The binder covered a largely helical surface near the C-terminus of a DUF1893 domain-containing protein from Bacillota, where aromatic and aliphatic side chains lie among charged ones.

Target sequence: MKDIELAKDTLEKENLSLVIVKDGKILFRSADKGIKPIYNAVLQSEKNFKGSSIADKVTGKAAALLCKCLDIKRLFTEIISEGAINVLENSHIIFTYDKAIPYIKNRDMTDVCPIEKIAQYIDEPEVLISKISEFLENIRKSS

Starting 64-residue minibinder: VRTRLRRRNARRLRRDYRANRPEFEAWLRRRGEPIPPPPPEDGPTFSDAFLTAFLSFLFDKSLR

Backbone model:
């Protein structure tokens, strides 16, 4: 079974939001929503996700930039934004998706669509990571 | 600390700031937050204080 097919299968069967596979092994899985799963994978960059395959539920511009940071090989996502397509088309990542939408809306959750607002102004993964870190930290501290 | 953006993104950010400035400042006042100095009219570089405040405003606005 190809890595991308294992990732897609695991995503669906375990009802996950993100799965990363390399060399036939699942290196990362998460059921958390929003940018947190792919962002947490970036924080584990010492695990070397280079050349991996990712299955994702929803991929926006921010997530696509983080995929480039991980230097992945393949991406499947159920839903993709136009901003994410633009990022991935300017990369070496092979990607497929079920449905494209103009932009990702939030369902009153704080984790995904608002990050797309931030990402629209940022093309550099390092800058994006810095702002995501600041933003997530500030939101949690306001409670 | 300061952040440098690509020229196209910097122009778009300034445009969106100008379009939303009254609402952004009102949002800061309702929160009891200081209003940061406006960004320079040109150039690719923004203060972190401004970026954090304005991007937080856009984030909160998109929750609706």
């Amino acid at each position: 079974m190809k890595d991308i097919e294992l990732a897609k299968d695991t995503l669906e069967k375990e009802n996950l939001s993100l799965v990363i596979v390399k060399d036939g092994k699942i290196l990362f899985r998460s059921a958390d929503k929003g940018i947190k799963p792919i962002y947490n994978a970036v924080l584990q960059s010492e695990k070397n996700f280079k050349g991996s395959s990712i299955a994702d539920k929803v991929t926006g511009k921010a997530a696509a930039l983080l995929c480039k940071c991980l230097d992945i090989k393949r991406l499947f996502t159920e839903i993709i934004s136009e901003g994410a397509i633009n990022v991935l088309e300017n990369s070496h990542i092979i990607f497929t998706y079920d449905k494209a939408i103009p932009y990702i809306k939030n369902r009153d959750m704080t984790d995904v669509c608002p990050i797309e607002k931030i990402a629209q102004y940022i093309d550099e993964p390092e800058v994006l990571i810095s702002k995501i870190s600041e933003f997530l930290e500030n939101i949690r501290k306001s409670s | 600390v300061r952040t440098r953006l690509r020229r196209r993104n910097a122009r778009r950010l300034r445009r969106d700031y100008r379009a939303n400035r009254p609402e952004f400042e009102a949002w800061l006042r309702r929160r009891g937050e200081p209003i940061p100095p406006p960004p320079p009219e040109d150039g690719p570089t923004f203060s972190d204080a401004f970026l954090t405040a304005f991007l937080s405003f856009l984030f909160d606005k998109s929750l609706r």

All structures and binding outcomes here were computed, and none was measured. Residues numbered above 100 are the target's, and the rest are the binder's. Initially, the binder's first helix gathered Asn9, Arg12, Leu13 and Asp16 around target Tyr121, while its second laid Leu55 against Ile118 and Tyr121, and Phe59 against Pro114, Phe135 and Ile139.

I'd call serine 56 to tryptophan, in the second helix, a predicted winner over the start. Serine had only grazed Phe135, whereas the indole lay against both Phe135 and Asn138, presumably burying surface the short side chain could not reach. This candidate became the incumbent, the design on which further replacements were made.

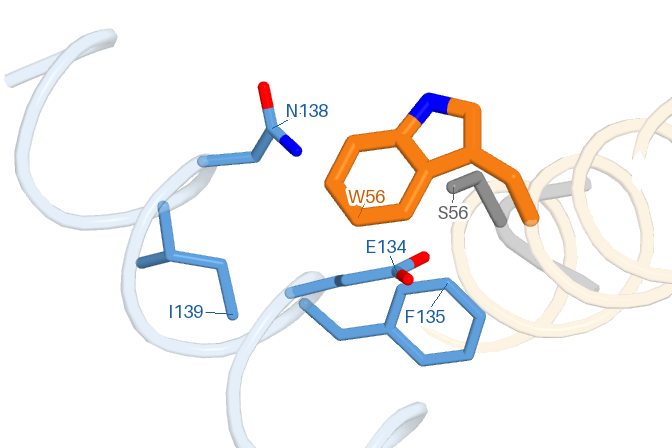
Serine 56 (gray) to tryptophan (orange), with target Glu134, Phe135, Asn138 and Ile139 in blue. Only one of the repeated predictions is pictured each time, with dashes for its possible hydrogen bonds; the text goes by what most predictions agree on, which may be fewer bonds.

The computed outcome for arginine 6 to aspartate, in the loop before the first helix, was a wash. Arginine had rested against Asp123. Aspartate put a like charge there but made a backbone hydrogen bond to Glu124, perhaps offsetting the repulsion. The incumbent stayed.

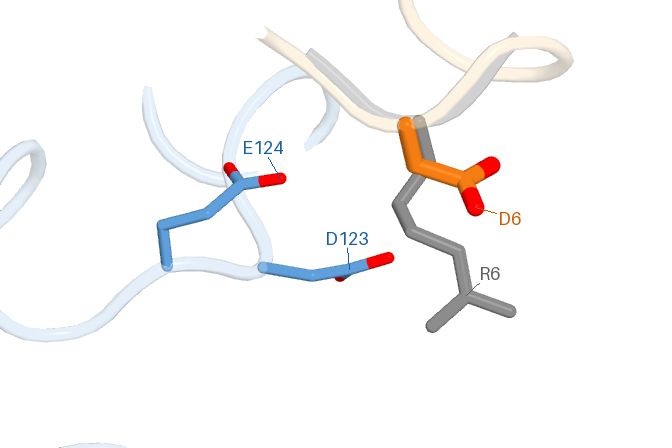
Arginine 6 to aspartate, beside target Asp123 and Glu124.

With arginine 12 to glutamate, in the first helix, predicted binding deteriorated. Both residues leaned on Tyr121, but the hydrogen bond to the Gln120 backbone disappeared, probably because a carboxylate cannot stand in for arginine as a donor.

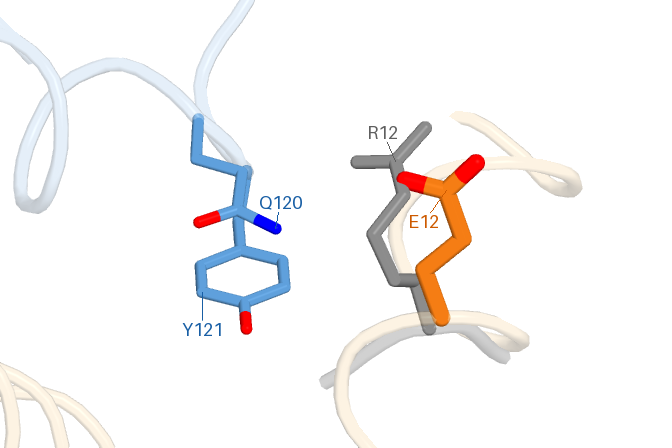
Arginine 12 to glutamate, with target Gln120 and Tyr121.

I flagged leucine 5 to phenylalanine plus aspartate 48 to lysine as far looser than the incumbent in prediction. Leu5, in the early loop, had brushed Tyr121 and Glu124, and Asp48, in the second helix, had formed a salt bridge with Lys131. The candidate could not be placed reliably. Repulsion between the lysines is plausible, but either replacement could have been responsible.

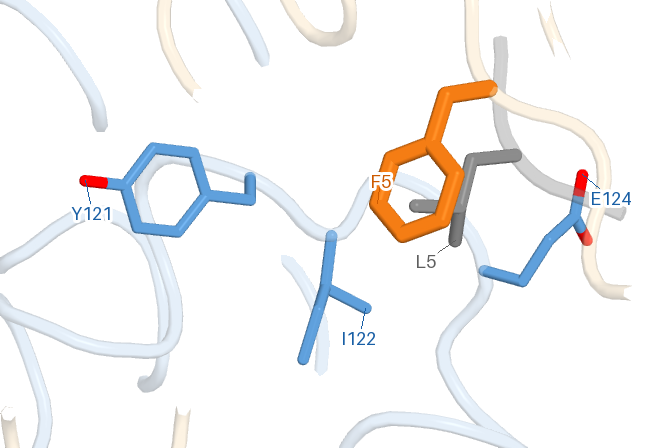
Leucine 5 to phenylalanine, near target Tyr121, Ile122 and Glu124.

I'd call arginine 4 to alanine with phenylalanine 59 to leucine a predicted loser. Position 4, in the N-terminal strand, hardly met Glu124 either way. Position 59 kept Pro114 but traded Ile118 for Phe135, while Leu55 lost Phe135 and Ser62 picked up Lys117. I suspected the missing ring, though the pair could not establish that.

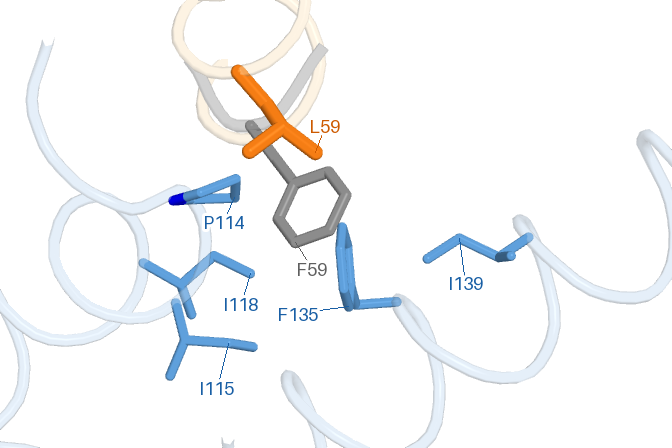
Phenylalanine 59 to leucine, among target Pro114, Ile115, Ile118, Phe135 and Ile139.

The modelled outcome for aspartate 48 to tryptophan, against the incumbent, was a large loss, and no dependable bound arrangement emerged. Tryptophan cannot form the salt bridge to Lys131, which suggests that pairing mattered, although the added bulk may also have hurt.

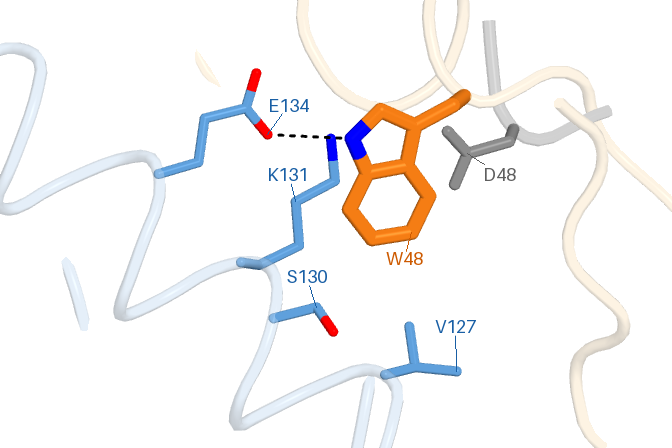
Aspartate 48 to tryptophan, with target Val127, Ser130, Lys131 and Glu134.

For leucine 63 to glutamine, in the C-terminal tail, predicted binding was essentially unchanged, and leucine was retained. Both side chains lay against Pro114, so that contact apparently did not require a purely hydrophobic residue.

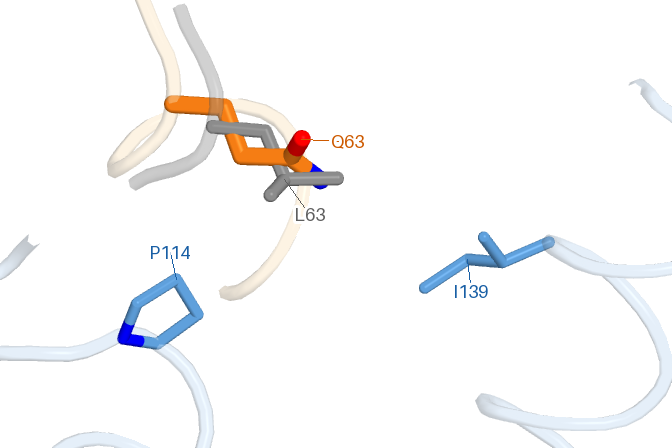
Leucine 63 to glutamine, beside target Pro114 and Ile139.

Phenylalanine 59 to histidine drew a flag for looser predicted binding. Histidine kept Pro114 but left Ile118 for Cys113 and Asn106, hydrogen-bonding to the latter, and Arg6 gained contact with Glu124. A polar bond to the target's loop seemed poor payment for hydrophobic packing on its helix.

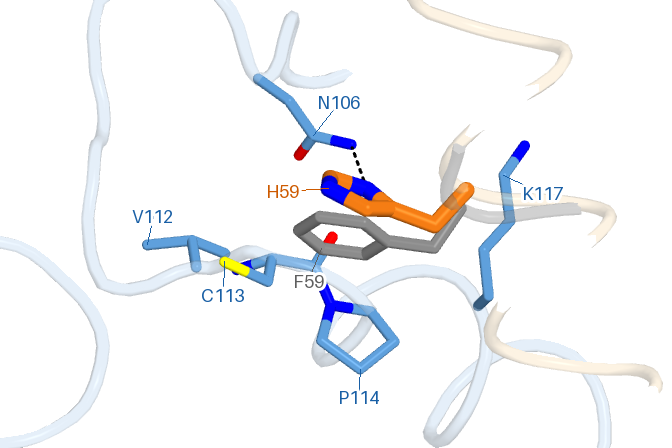
Phenylalanine 59 to histidine, with the old binder overlaid on the new pose, near target Asn106, Val112, Cys113, Pro114 and Lys117.

I'd call phenylalanine 59 to leucine, on its own, a predicted loser by a wide margin. Leucine added Lys117 and Phe135 to Pro114 and Ile118, and Arg6 gained a backbone hydrogen bond to Glu124, but Leu55 came away from Ile118 and Phe135. The ring may therefore have helped seat its neighbour. The contacts did not clearly explain why this fared worse than the earlier pair.

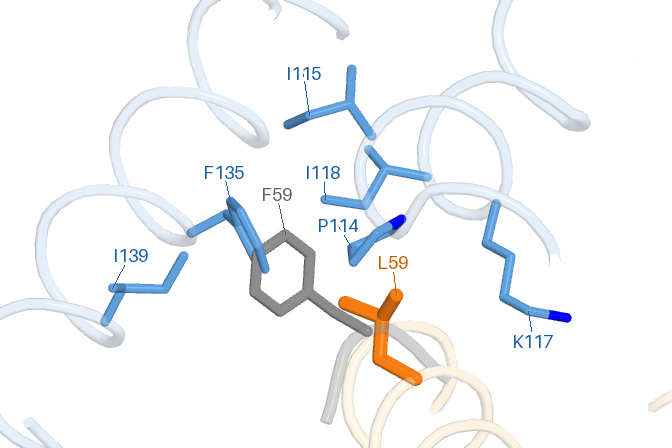
Phenylalanine 59 to leucine, with target Pro114, Ile115, Lys117, Ile118, Phe135 and Ile139.

The computed outcome for threonine 3 to isoleucine with proline 38 to aspartate was a gain, and both entered the incumbent. On the strand, isoleucine met Val127 as threonine had, perhaps making a better hydrophobic match. Loop position 38 had no lasting target contact before or after. Neither replacement was tested alone, so I could not assign the credit.

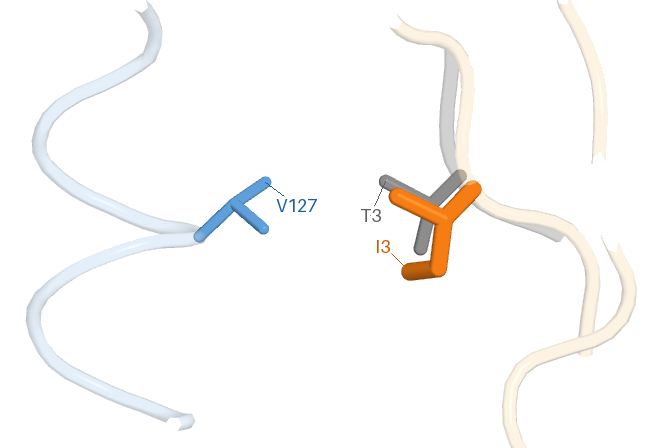
Threonine 3 to isoleucine, beside target Val127.

With arginine 6 to valine, modelled binding weakened. In this incumbent, arginine made a salt bridge to Asp123 and a backbone hydrogen bond to Glu124. Valine still touched Asp123 but kept neither bond, a likely handicap beside two acidic residues.

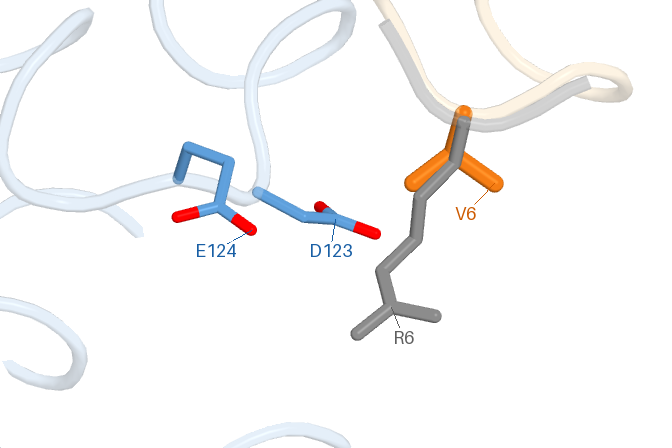
Arginine 6 to valine, with target Asp123 and Glu124.

I flagged leucine 5 to alanine as predicted to bind far more loosely, with no trustworthy placement on the target. Leucine's glancing contacts with Tyr121 and Glu124 did not explain so large an effect. It may have helped shape the binder's loop.

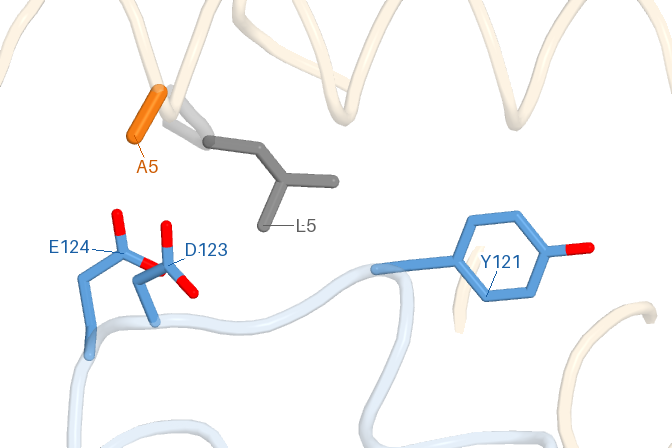
Leucine 5 to alanine, with the variant overlaid on the earlier pose, near target Tyr121, Asp123 and Glu124.

I'd call threonine 52 to serine, in the second helix, a predicted winner, and it was carried forward. Threonine had hydrogen-bonded to Lys131, while serine bonded to Glu134 as well. Shedding the methyl group plausibly freed the hydroxyl to serve both partners.

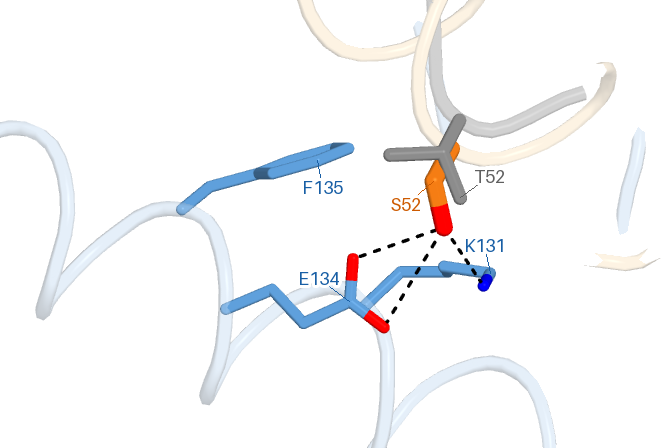
Threonine 52 to serine, with target Lys131, Glu134 and Phe135.

The predicted outcome for leucine 13 to methionine with leucine 51 to phenylalanine, one in each helix, was a loss. Methionine kept Tyr121, and phenylalanine added Ile122 to leucine's contact with Lys131. Asp48 escaped the like charge of Glu134, but Ile3 lost its packing against Val127, as did Asp16 against Tyr121. Together the replacements may have shifted the binder.

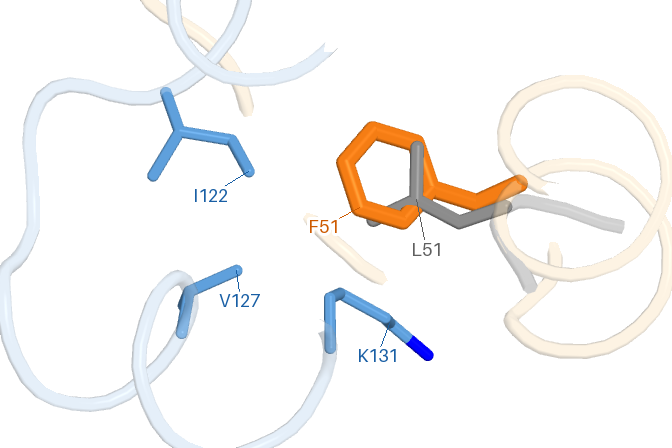
Leucine 51 to phenylalanine, among target Ile122, Val127 and Lys131.

For proline 44 to serine with phenylalanine 59 to tyrosine, expected binding deteriorated. Loop position 44 never settled against the target. Phe59 by then touched Pro114, Ile115, Ile118, Phe135 and Ile139, and tyrosine lost the isoleucines. Leu55 also left Phe135, and Ser62 and Leu63 left Pro114. A hydroxyl probably suited this greasy patch poorly, though the loop change may have contributed.

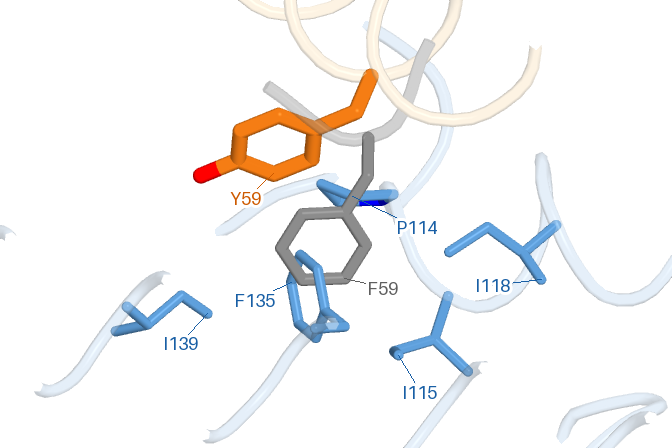
Phenylalanine 59 to tyrosine, with target Pro114, Ile115, Ile118, Phe135 and Ile139.

Phenylalanine 59 to lysine got my flag as looser than the incumbent in prediction. Lysine likewise held only Pro114 and Phe135, and Leu55 exchanged Phe135 for Lys131. A flexible, charged chain seemed a poor substitute for a flat, nonpolar ring.

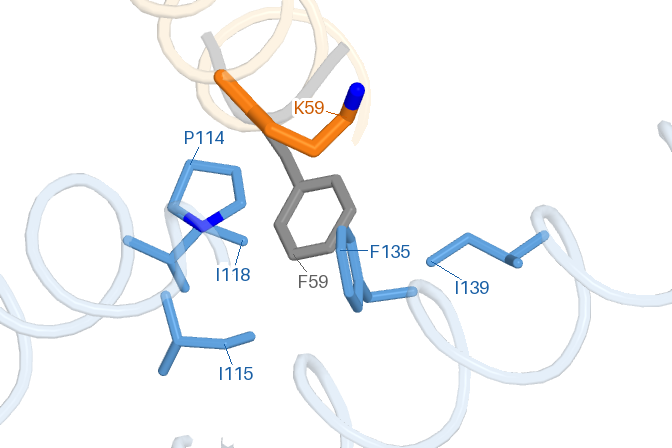
Phenylalanine 59 to lysine, among target Pro114, Ile115, Ile118, Phe135 and Ile139.

I'd call leucine 55 to phenylalanine a loser for modelled binding. The ring retained Ile118, Tyr121 and Phe135 and added Ile122 and Lys131, so the contacts alone gave no explanation. Crowding in the middle of the interface was my guess.

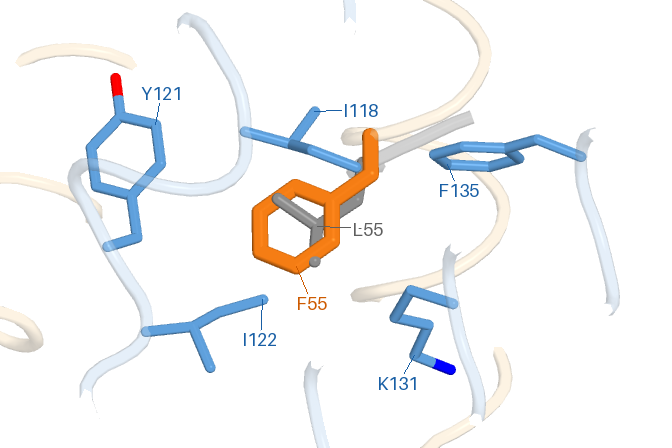
Leucine 55 to phenylalanine, with target Ile118, Tyr121, Ile122, Lys131 and Phe135.

The computed outcome for serine 52 to glutamine was a heavy loss. The hydrogen bonds to Lys131 and Glu134 vanished, and glutamine merely skimmed those residues and Phe135. Its amide probably sat too far from the backbone to replace the hydroxyl.

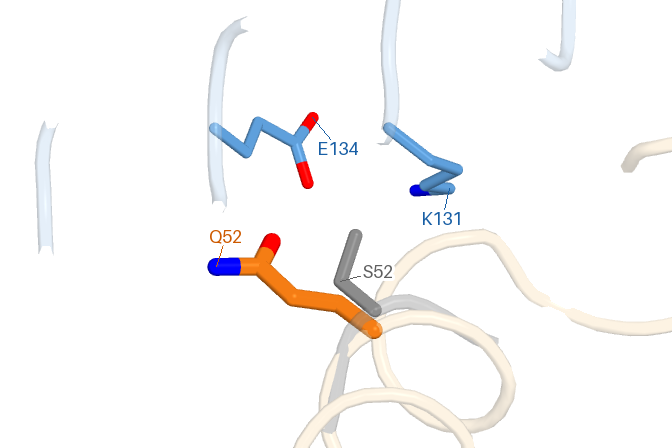
Serine 52 to glutamine, beside target Lys131 and Glu134.

With leucine 63 to arginine, predicted binding improved, and the replacement was kept. Arginine held Pro114 and also reached Ile139. Meanwhile Ser62 moved from Lys117 to Asp111, and Asp48 no longer sat close to Glu134. Arg63 made no salt bridge, so its length may have mattered more than its charge.

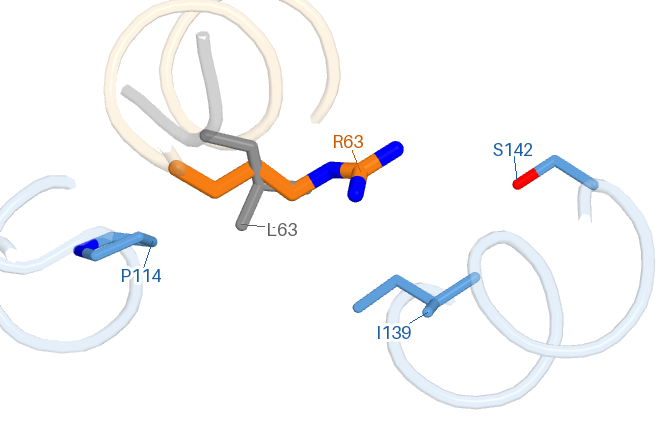
Leucine 63 to arginine, with target Pro114, Ile139 and Ser142.

That candidate was the best overall, predicted to bind far better than the start, with a confidently modelled interface. It carried Ile3, Asp38, Ser52, Trp56 and Arg63.

Final sequence: VRIRLRRRNARRLRRDYRANRPEFEAWLRRRGEPIPPDPPEDGPTFSDAFLSAFLWFLFDKSRR

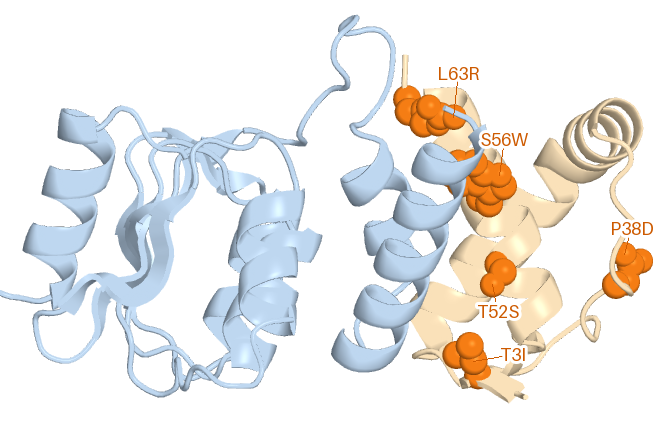
The final complex, with the target pale blue, the binder pale orange and side chains differing from the start as orange spheres.

The predictions favored a second helix that covered the target's hydrophobic patch with closely fitted side chains: leucine at 55 against Ile118, Tyr121 and Phe135, tryptophan at 56 over Phe135, Asn138 and Ile139, and phenylalanine at 59 among Pro114, Phe135 and the isoleucines. Beside these, they preferred aspartate at 48 for Lys131, a small hydroxyl at 52 for Lys131 and Glu134, and arginine's reach at 63. Nearer the N-terminus, they favored arginine at 6 for Asp123 and at 12 for the Gln120 backbone, with the first helix gathered around Tyr121. They argued against smaller or more polar residues at 59, extra bulk at 48, 52 or 55, and trimming Leu5, however little it appeared to touch.